# Nanobody Mutants on a Helix-and-Loop Surface: A Worked Series

The target is a DNA-binding domain protein of the excisionase family from Caldicellulosiruptor, and the binder is a nanobody. The site poses a mixed chemical problem: greasy leucines and a tryptophan sit among charged lysines and glutamate, with flexible loops alongside. A binder has to cover the nonpolar surface without stranding its own polar groups. Every structure and every outcome here is computed; nothing has been measured, so real binding remains unknown.

Target sequence: MEIINLQKQREKIKRATYSIEEVAKLLGVSYKLASKLVHSKGFPKIQIGRRILIPKDLFWEWLKNNPEIKI

Starting nanobody: QVQLVQSGGGLVQAGGSLRLSCAASVRISSLLRMGWYRQAPGKQRELVADINFLRITNYADSGKGRFTISRDNAKNTVYLQMNRLKPEDTAVYYCHAMRMYDPDNRAWGQGTQVTVSS

Predicted complex (target, then binder):
Amino acid sequence: MEIINLQKQREKIKRATYSIEEVAKLLGVSYKLASKLVHSKGFPKIQIGRRILIPKDLFWEWLKNNPEIKI
Amino acid sequence: QVQLVQSGGGLVQAGGSLRLSCAASVRISSLLRMGWYRQAPGKQRELVADINFLRITNYADSGKGRFTISRDNAKNTVYLQMNRLKPEDTAVYYCHAMRMYDPDNRAWGQGTQVTVSS
Repeated sequence: MEIINLQKQREKIKRATYSIEEVAKLLGVSYKLASKLVHSKGFPKIQIGRRILIPKDLFWEWLKNNPEIKI
Repeated sequence: QVQLVQSGGGLVQAGGSLRLSCAASVRISSLLRMGWYRQAPGKQRELVADINFLRITNYADSGKGRFTISRDNAKNTVYLQMNRLKPEDTAVYYCHAMRMYDPDNRAWGQGTQVTVSS
């Protein structure tokens, strides 16, 4: 039961988050520029192991609240 | 749901200029990216230029240095300034927009013919 719950939780997180590469594709920018954005102060991200994940809902809310960010 | 209304275009001699306009039915500050594709007879639709909500621009090589994309949030409109036009630029130009939260479901304008005569 505990192993099954962890697998379902990981799958839910995977469907609920973007990678940095996916953010780059969405914005139409290079990976380097997307990574700079993701590492900026206040950008919504979580770290699971060595990976940085961007919660989809928080990403869109952050974009709406930060329409004048210059990179 | 997002409606895009294009204007501009027409017939122009080589070396001339045209400005295309694309007005959105929603605030363009709420759209992830907007821009133009074009399609000449017998060819695949290709990107010309787009601009995202952060004003970062992306240009295809065919128009780089001659075309400038810009946005005017107050007029809710994106513009494509096309200078030094060539006969090879003759195509139907389609405005597009990518929405936040649903980026895979793009909106498209009705198309604007641009014809560049020799």

Residues are numbered sequentially along each chain, not by an antibody scheme. On the target, helices supply Leu26, Leu27, Leu33, Trp60, Leu63 and the charged Lys25, Glu61 and Lys64; loops add Tyr18, Val29, Pro67, Ile69 and Ile71. The starting nanobody, our first current lead, has no reliably predicted placement on this surface, so its contacts can't be listed.

## 1. Met98→Tyr

Q: Is the Met98→Tyr mutant a poorer binder of the target than the current lead?

A: Yes, it is predicted to be a poorer binder, and the lead stays as it is. The mutation, in the binder's CDR3, replaces a flexible, sulfur-containing side chain with an aromatic ring carrying a hydroxyl. Neither version settles into a dependable placement, so the contacts give no reason for the result.

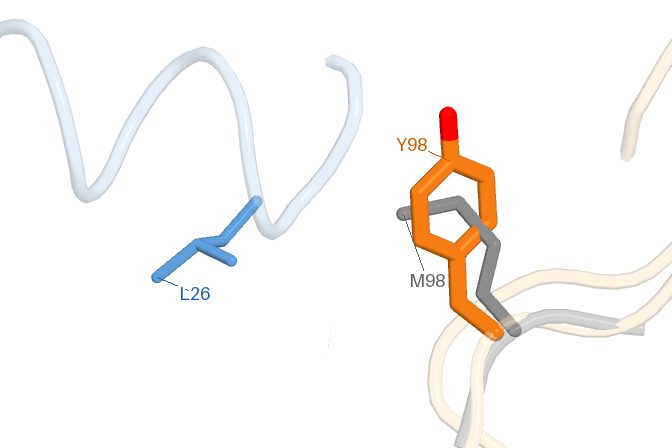
Close-up of Met98→Tyr, with the old side chain in gray, the new one in orange and target residue Leu26 in blue. Dashes in these pictures mark polar contacts in a single prediction; the text follows the consensus of the predictions, so the two can differ.

## 2. Tyr101→Ile

Q: If we swap in Ile for Tyr101, does the binder hold onto the target any differently?

A: Yes, it is expected to lose some hold, so Tyr101 stays. This CDR3 mutation removes both an aromatic ring and a hydroxyl, leaving a branched, purely nonpolar side chain. With both placements uncertain, we can't say which loss matters, or whether either does.

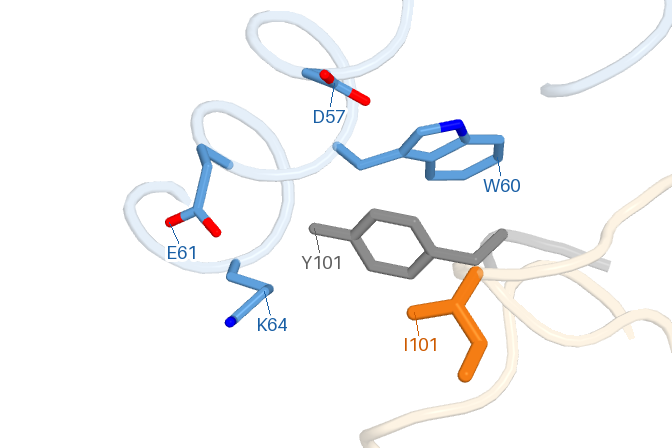
Close-up of Tyr101→Ile, with target residues Asp57, Trp60, Glu61 and Lys64.

## 3. Pro103→Arg

Q: Does Pro103→Arg improve complementarity at the interface with the target?

A: No, predicted binding worsens, and proline is kept. The mutation trades a compact, rigid CDR3 residue for a long, positively charged one. The site already has lysines that could repel a new positive charge, but no trustworthy contact shows that this happens.

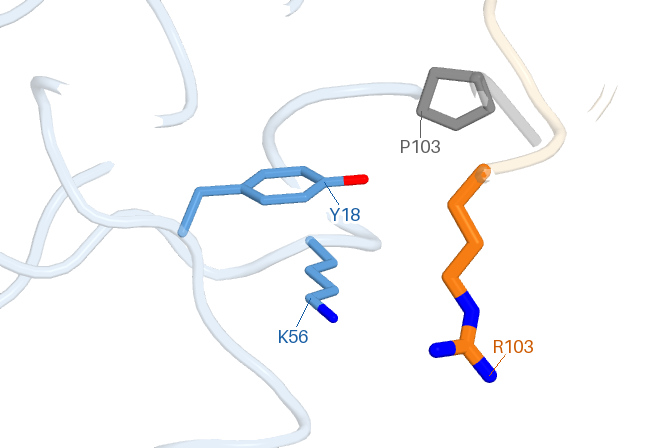
Close-up of Pro103→Arg, the old binder laid onto the new pose, with target residues Tyr18 and Lys56.

## 4. Asn52→Ile

Q: Does the Asn52→Ile mutant represent an improvement in binding to the target?

A: No, it is a predicted regression, and the current lead is unchanged. Asn52 lies in CDR2 and has an amide side chain able to hydrogen-bond; isoleucine is nonpolar and can't. Whether that ability is in use here is unclear, because neither model fixes the binder's position.

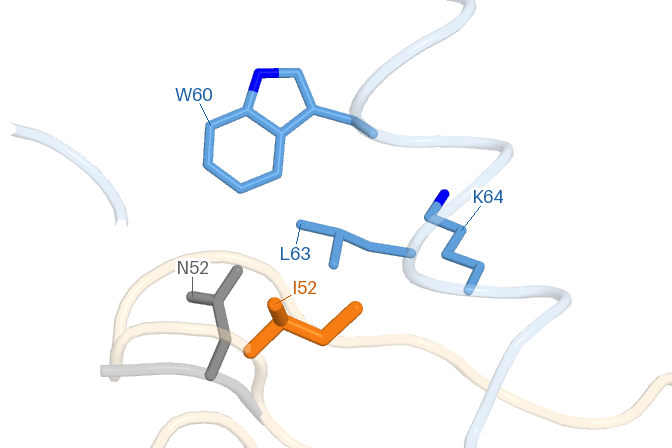
Close-up of Asn52→Ile, the old binder laid onto the new pose, with target residues Trp60, Leu63 and Lys64.

## 5. Leu32→Ser

Q: Is the Leu32→Ser mutant a poorer binder of the target than the current lead?

A: Yes, a poorer one by prediction, so Leu32 remains. In CDR1, this mutation exchanges a bulky nonpolar side chain for a small polar one. That would weaken any greasy contact, but none can be identified with confidence before or after the change.

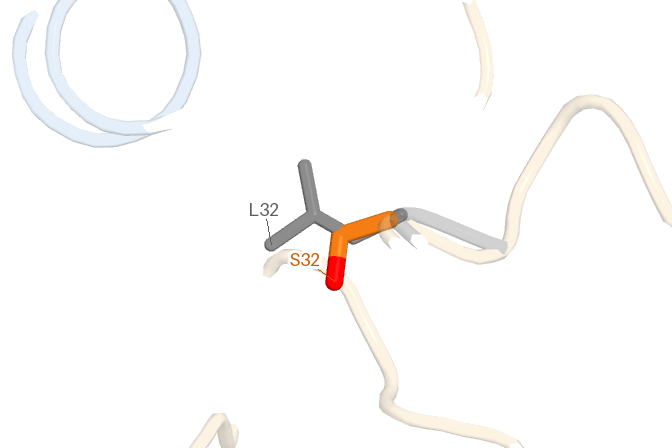
Close-up of Leu32→Ser, the old binder laid onto the new pose, with no target residue close enough to be drawn.

## 6. Met100→Trp

Q: Does the binder hold on any differently once Met100 becomes Trp?

A: Yes, it is modelled as holding on less well, and the mutation is not carried forward. Tryptophan brings a large, rigid aromatic surface to CDR3 where methionine was slim and flexible. Extra bulk can be hard to accommodate, but the uncertain placements don't tell us if that is the cause.

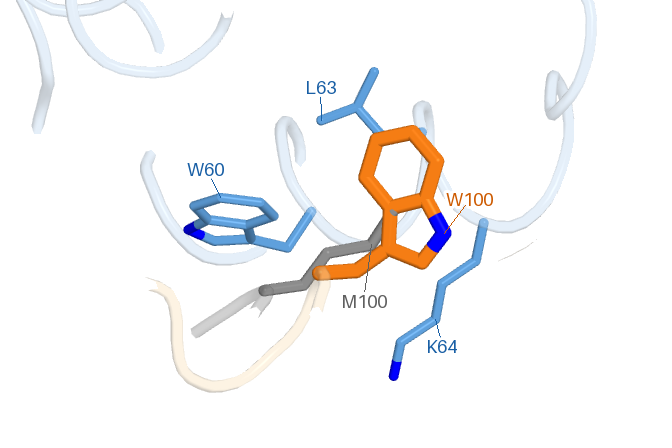
Close-up of Met100→Trp, with target residues Trp60, Leu63 and Lys64.

## 7. Pro103→Val

Q: Does Pro103→Val improve complementarity at the interface with the target?

A: No, binding is predicted to worsen, and Pro103 stays in the lead. Valine, like proline, is modest in size and nonpolar, but it lacks the ring that stiffens the CDR3 backbone. The models are too unsettled to show whether stiffness or contact is at stake.

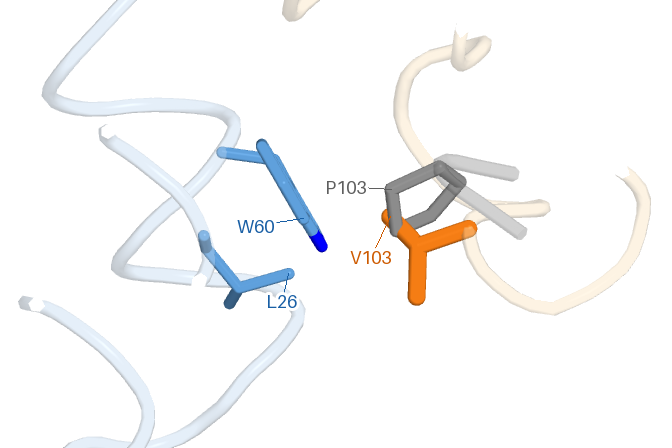
Close-up of Pro103→Val, with target residues Leu26 and Trp60.

## 8. Arg33→Val

Q: Does the Arg33→Val mutant represent an improvement in binding to the target?

A: No, the prediction is a regression, so the lead keeps Arg33. The mutation strips a positive charge and several hydrogen-bonding groups from CDR1, leaving a short nonpolar side chain. What arginine was doing beforehand can't be read from a placement this uncertain.

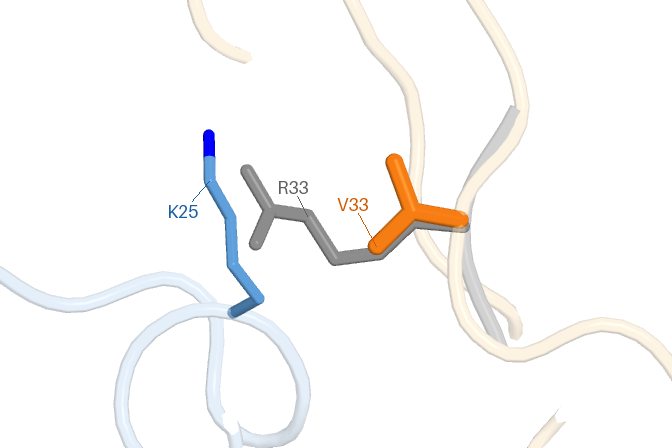
Close-up of Arg33→Val, the old binder laid onto the new pose, with target residue Lys25.

## 9. Phe53→Met

Q: Is the Phe53→Met mutant a poorer binder of the target than the current lead?

A: No, it is predicted to be a far better binder, and it becomes the current lead. Position 53 is in CDR2. With phenylalanine there, no contact could be assigned; with methionine, the side chain rests against the target's Leu63. A flexible nonpolar chain may fit this leucine surface more easily than a rigid ring, though the missing earlier contacts keep that tentative.

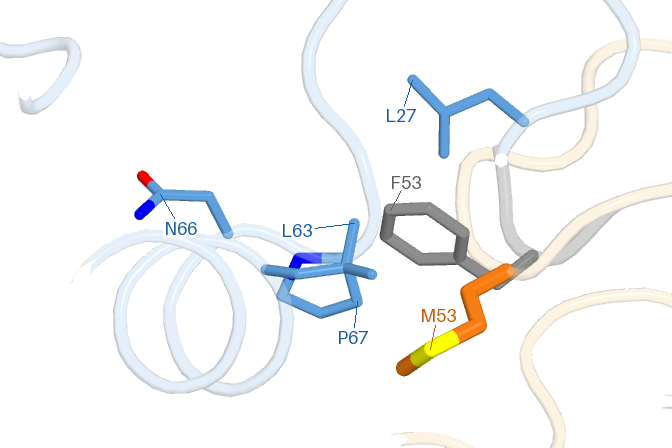
Close-up of Phe53→Met, with target residues Leu27, Leu63, Asn66 and Pro67.

## 10. Met100→Leu

Q: If we swap Met100 for Leu in the new lead, does the binder hold onto the target any differently?

A: Yes, it is predicted to lose hold, and Met100 stays. In the lead, Met100 touches target residues Trp60 and Lys64. Leu100 keeps Trp60, adds Tyr18 and Phe59, and its backbone hydrogen-bonds to Tyr18, while Met53 gains Trp60 and Lys64. Elsewhere, Leu32 loses Trp60, Arg33 loses Gly28 and Ile56 loses Leu33. The contact list alone doesn't explain why the gains fail to compensate.

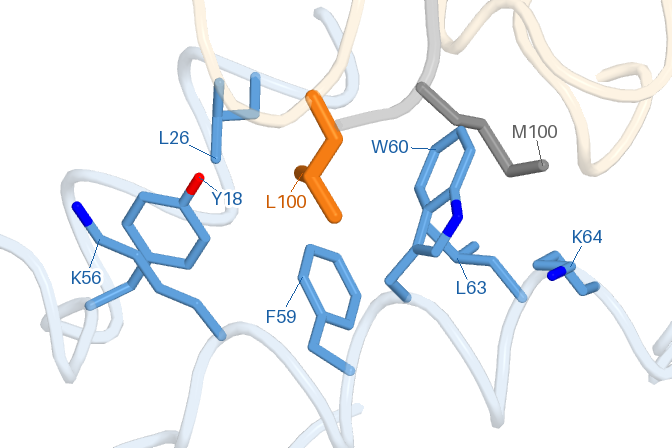
Close-up of Met100→Leu, with target residues Tyr18, Leu26, Lys56, Phe59, Trp60, Leu63 and Lys64.

## 11. Leu54→Ser

Q: Does Leu54→Ser improve complementarity at the interface with the target?

A: No, predicted binding worsens greatly, so Leu54 is retained. In CDR2, Leu54 lies against the target's Leu27 and Leu63. With serine, the model no longer finds a dependable placement. The likely reason is that serine is too small and polar to replace leucine's nonpolar contact.

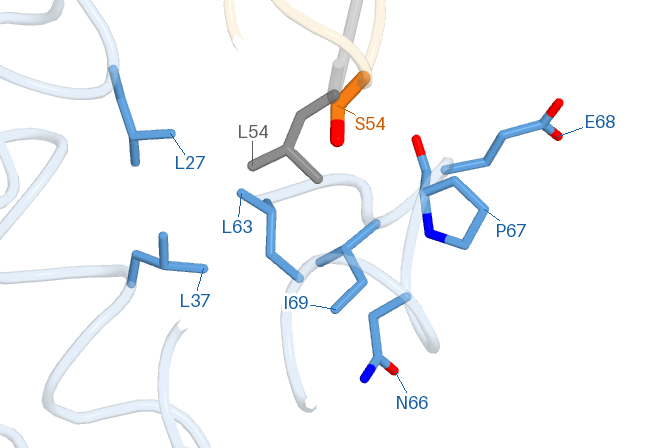
Close-up of Leu54→Ser, the variant laid onto the earlier design's pose, with target residues Leu27, Leu37, Leu63, Asn66, Pro67, Glu68 and Ile69.

## 12. Pro103→Asp

Q: Does the Pro103→Asp mutant represent an improvement in binding to the target?

A: No, it is a predicted regression, and proline remains in the lead. Pro103 meets the target's Leu26 and Trp60; Asp103 keeps Leu26 but loses Trp60. A charged side chain is probably a poor match for this nonpolar pair.

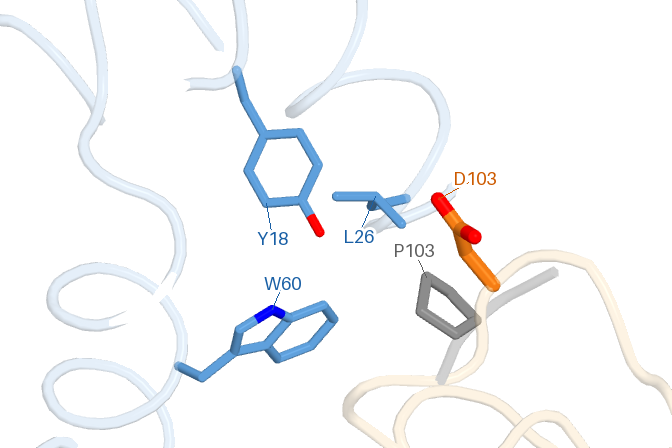
Close-up of Pro103→Asp, with target residues Tyr18, Leu26 and Trp60.

## 13. Arg33→Lys

Q: Is the Arg33→Lys mutant a poorer binder of the target than the current lead?

A: Yes, a far poorer binder in the prediction, so the lead keeps arginine. Arg33's side chain hydrogen-bonds to the backbone of the target's Lys25 and lies against Leu27 and Gly28. With Lys33, no reliable placement remains. Both side chains are positively charged, so charge alone seems insufficient; arginine's larger hydrogen-bonding group may matter.

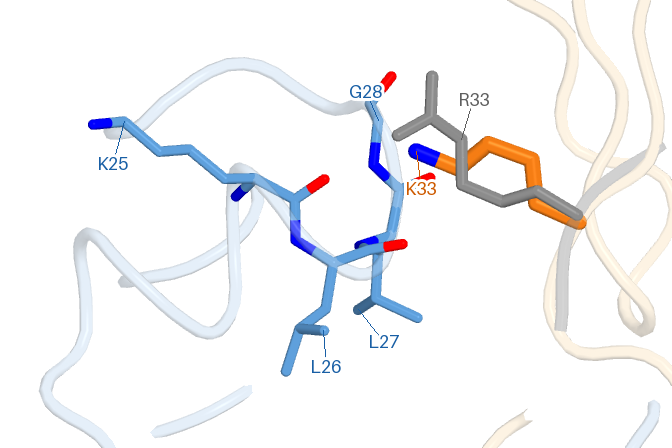
Close-up of Arg33→Lys, the variant laid onto the earlier design's pose, with target residues Lys25, Leu26, Leu27 and Gly28.

## 14. Asn52→Pro

Q: With Pro at position 52, does the binder hold onto the target any differently?

A: Yes, it is predicted to lose much of its hold, and Asn52 stays. The asparagine side chain hydrogen-bonds to the backbone of the target's Leu27; Pro52 only grazes that residue. Arg33 also loses its hydrogen bond to Lys25's backbone and its contacts with Leu27 and Gly28, while Arg55 gains one with Glu68. Proline's side chain can't form the missing hydrogen bond, which plausibly contributes to the drop.

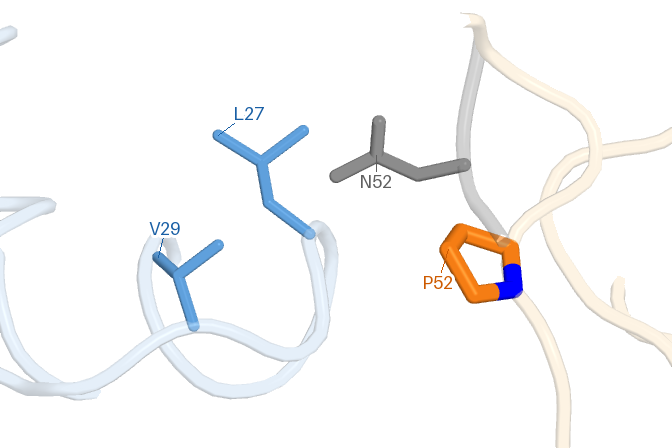
Close-up of Asn52→Pro, with target residues Leu27 and Val29.

## 15. Leu54→Phe

Q: Does Leu54→Phe improve complementarity at the interface with the target?

A: Yes, predicted binding improves, and this mutant becomes the current lead, carrying Met53 and Phe54 together. Leu54 touched the target's Leu27 and Leu63; Phe54 keeps Leu63, gives up Leu27 and adds Ile69 and Ile71. Met53 also gains Pro67, while Ile56 loses Leu33 and Met100 loses Lys64. The larger nonpolar ring probably suits this greasy patch by covering more of it.

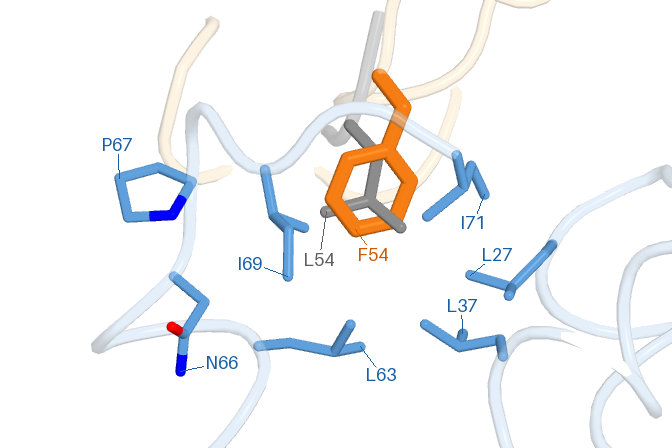
Close-up of Leu54→Phe, with target residues Leu27, Leu37, Leu63, Asn66, Pro67, Ile69 and Ile71.

## 16. Asn52→Ala

Q: Does the Asn52→Ala mutant represent an improvement in binding to the target?

A: No, the prediction is a large regression, and the lead keeps Asn52. The hydrogen bond from asparagine's side chain to Leu27's backbone disappears, leaving Ala52 with only a marginal contact there. Arg33 also loses Leu27, and Ile56 loses Ile71. Alanine's side chain has no polar group to restore the hydrogen bond, a likely part of the cost.

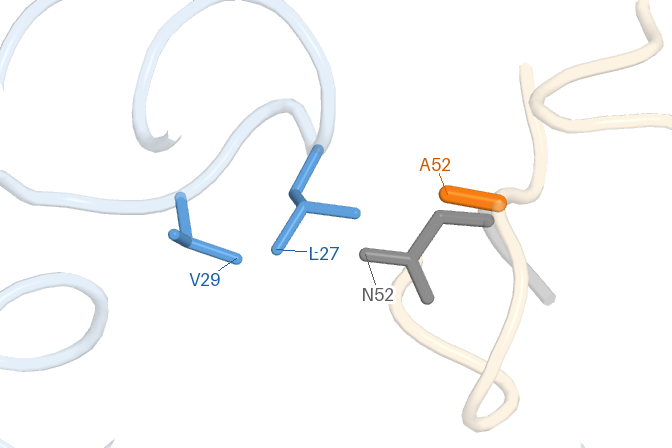
Close-up of Asn52→Ala, with target residues Leu27 and Val29.

## 17. Tyr101→Phe

Q: Is the Tyr101→Phe mutant a poorer binder of the target than the current lead?

A: No, it is predicted to be an equivalent binder; without a gain, the lead keeps tyrosine. Tyr101 lies against the target's Trp60 and hydrogen-bonds to Glu61. Phe101 keeps Trp60 and still touches Glu61, but without the hydrogen bond. The shared aromatic ring may supply most of what this position needs.

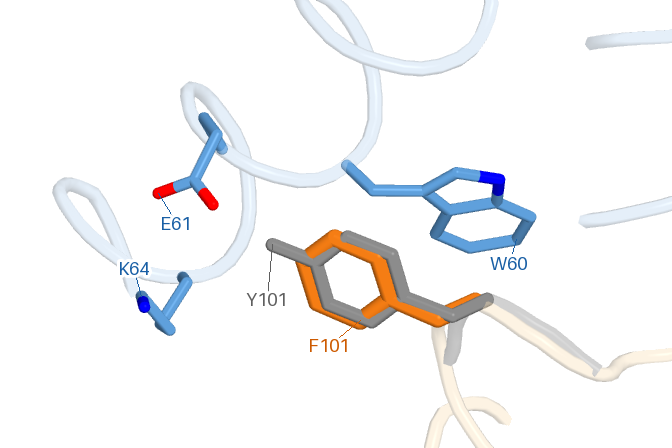
Close-up of Tyr101→Phe, with target residues Trp60, Glu61 and Lys64.

## 18. Tyr101→Glu

Q: If Glu replaces Tyr101, does the binder hold onto the target any differently?

A: Yes, it is predicted to lose hold badly, and Tyr101 remains. Glu101 still touches Trp60 and forms a salt bridge with the target's Lys64, but the hydrogen bond to Glu61 is gone. Arg33 gains a hydrogen bond to Leu26's backbone yet loses Leu27; Leu32 loses Leu26 and Met53 loses Pro67. Losing the aromatic ring and placing a negative charge near Glu61 may outweigh the new salt bridge.

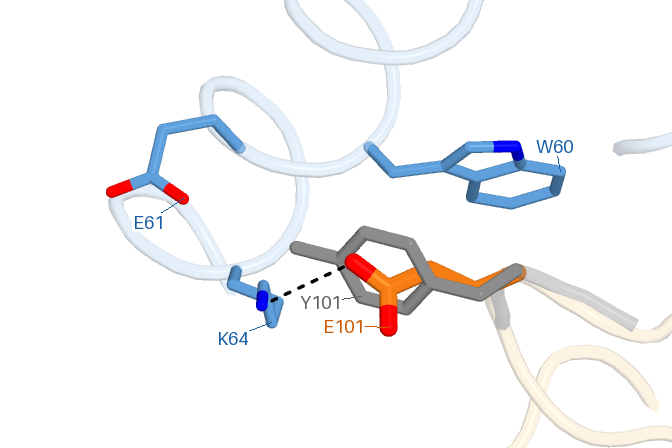
Close-up of Tyr101→Glu, with target residues Trp60, Glu61 and Lys64.

## 19. Asn52→Lys

Q: Does Asn52→Lys improve complementarity at the interface with the target?

A: No, predicted binding worsens greatly, and the mutation is set aside. Asn52's hydrogen bond to the backbone of Leu27 is lost, and Lys52 has no dependable placement of its own. Lysine can hydrogen-bond, but its longer, charged side chain is evidently no simple substitute for asparagine in the model.

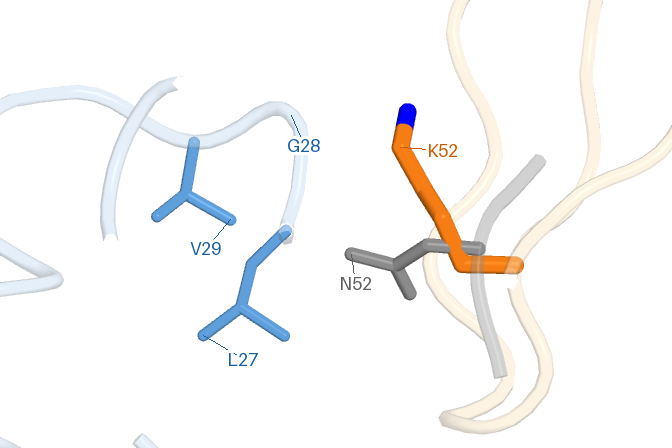
Close-up of Asn52→Lys, with target residues Leu27, Gly28 and Val29.

## The overall best design

The best design is the lead carrying Phe53→Met and Leu54→Phe. It is predicted to be far better than the starting nanobody, with moderate confidence in its modelled interface.

Final nanobody: QVQLVQSGGGLVQAGGSLRLSCAASVRISSLLRMGWYRQAPGKQRELVADINMFRITNYADSGKGRFTISRDNAKNTVYLQMNRLKPEDTAVYYCHAMRMYDPDNRAWGQGTQVTVSS

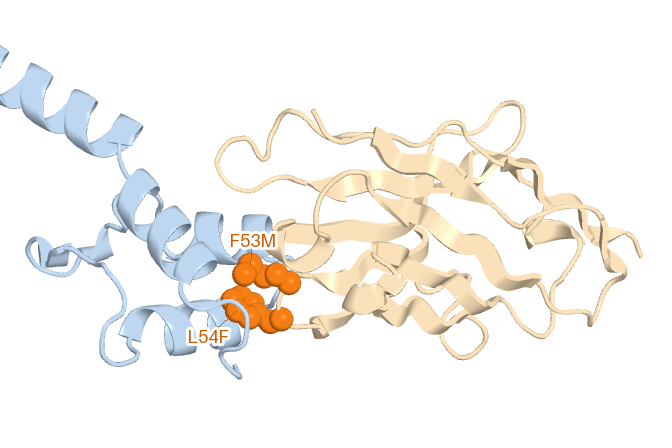
The whole final complex, with the target in pale blue, the binder in pale orange and the side chains that differ from the start as orange spheres.

## What this target wants from a binder

The predictions favor a nonpolar CDR2 surface held in place by a few specific polar contacts. At position 53, methionine is favored over phenylalanine and meets the target's Leu63 and Pro67. At position 54, a large nonpolar side chain is favored: phenylalanine over leucine, and leucine far over serine. Phe54 covers Leu63, Ile69 and Ile71, while neighboring Ile56, never varied, touches Val29 and Ile71.

Asn52 and Arg33 are the polar anchors, with side chains that hydrogen-bond to the backbones of the target's Leu27 and Lys25. Every replacement tried at either position is predicted to be worse, so both are best left alone.

Around Trp60, position 101 favors an aromatic side chain: tyrosine and phenylalanine come out alike, while isoleucine and glutamate do worse. Pro103 and Met100 also touch Trp60, and no substitute tried at either improves the prediction. Leu32 meets Leu26 and Trp60, and serine is disfavored there. Met98 is also best kept, though no contact explains why.

The main things to avoid are a small polar residue at position 54, a negative charge at 101 or 103, and the loss of Asn52's hydrogen bond. A new contact is no guarantee of a gain, as Leu100 and Glu101 both show. The lessons from the first eight mutants deserve extra caution, since their starting placement was uncertain.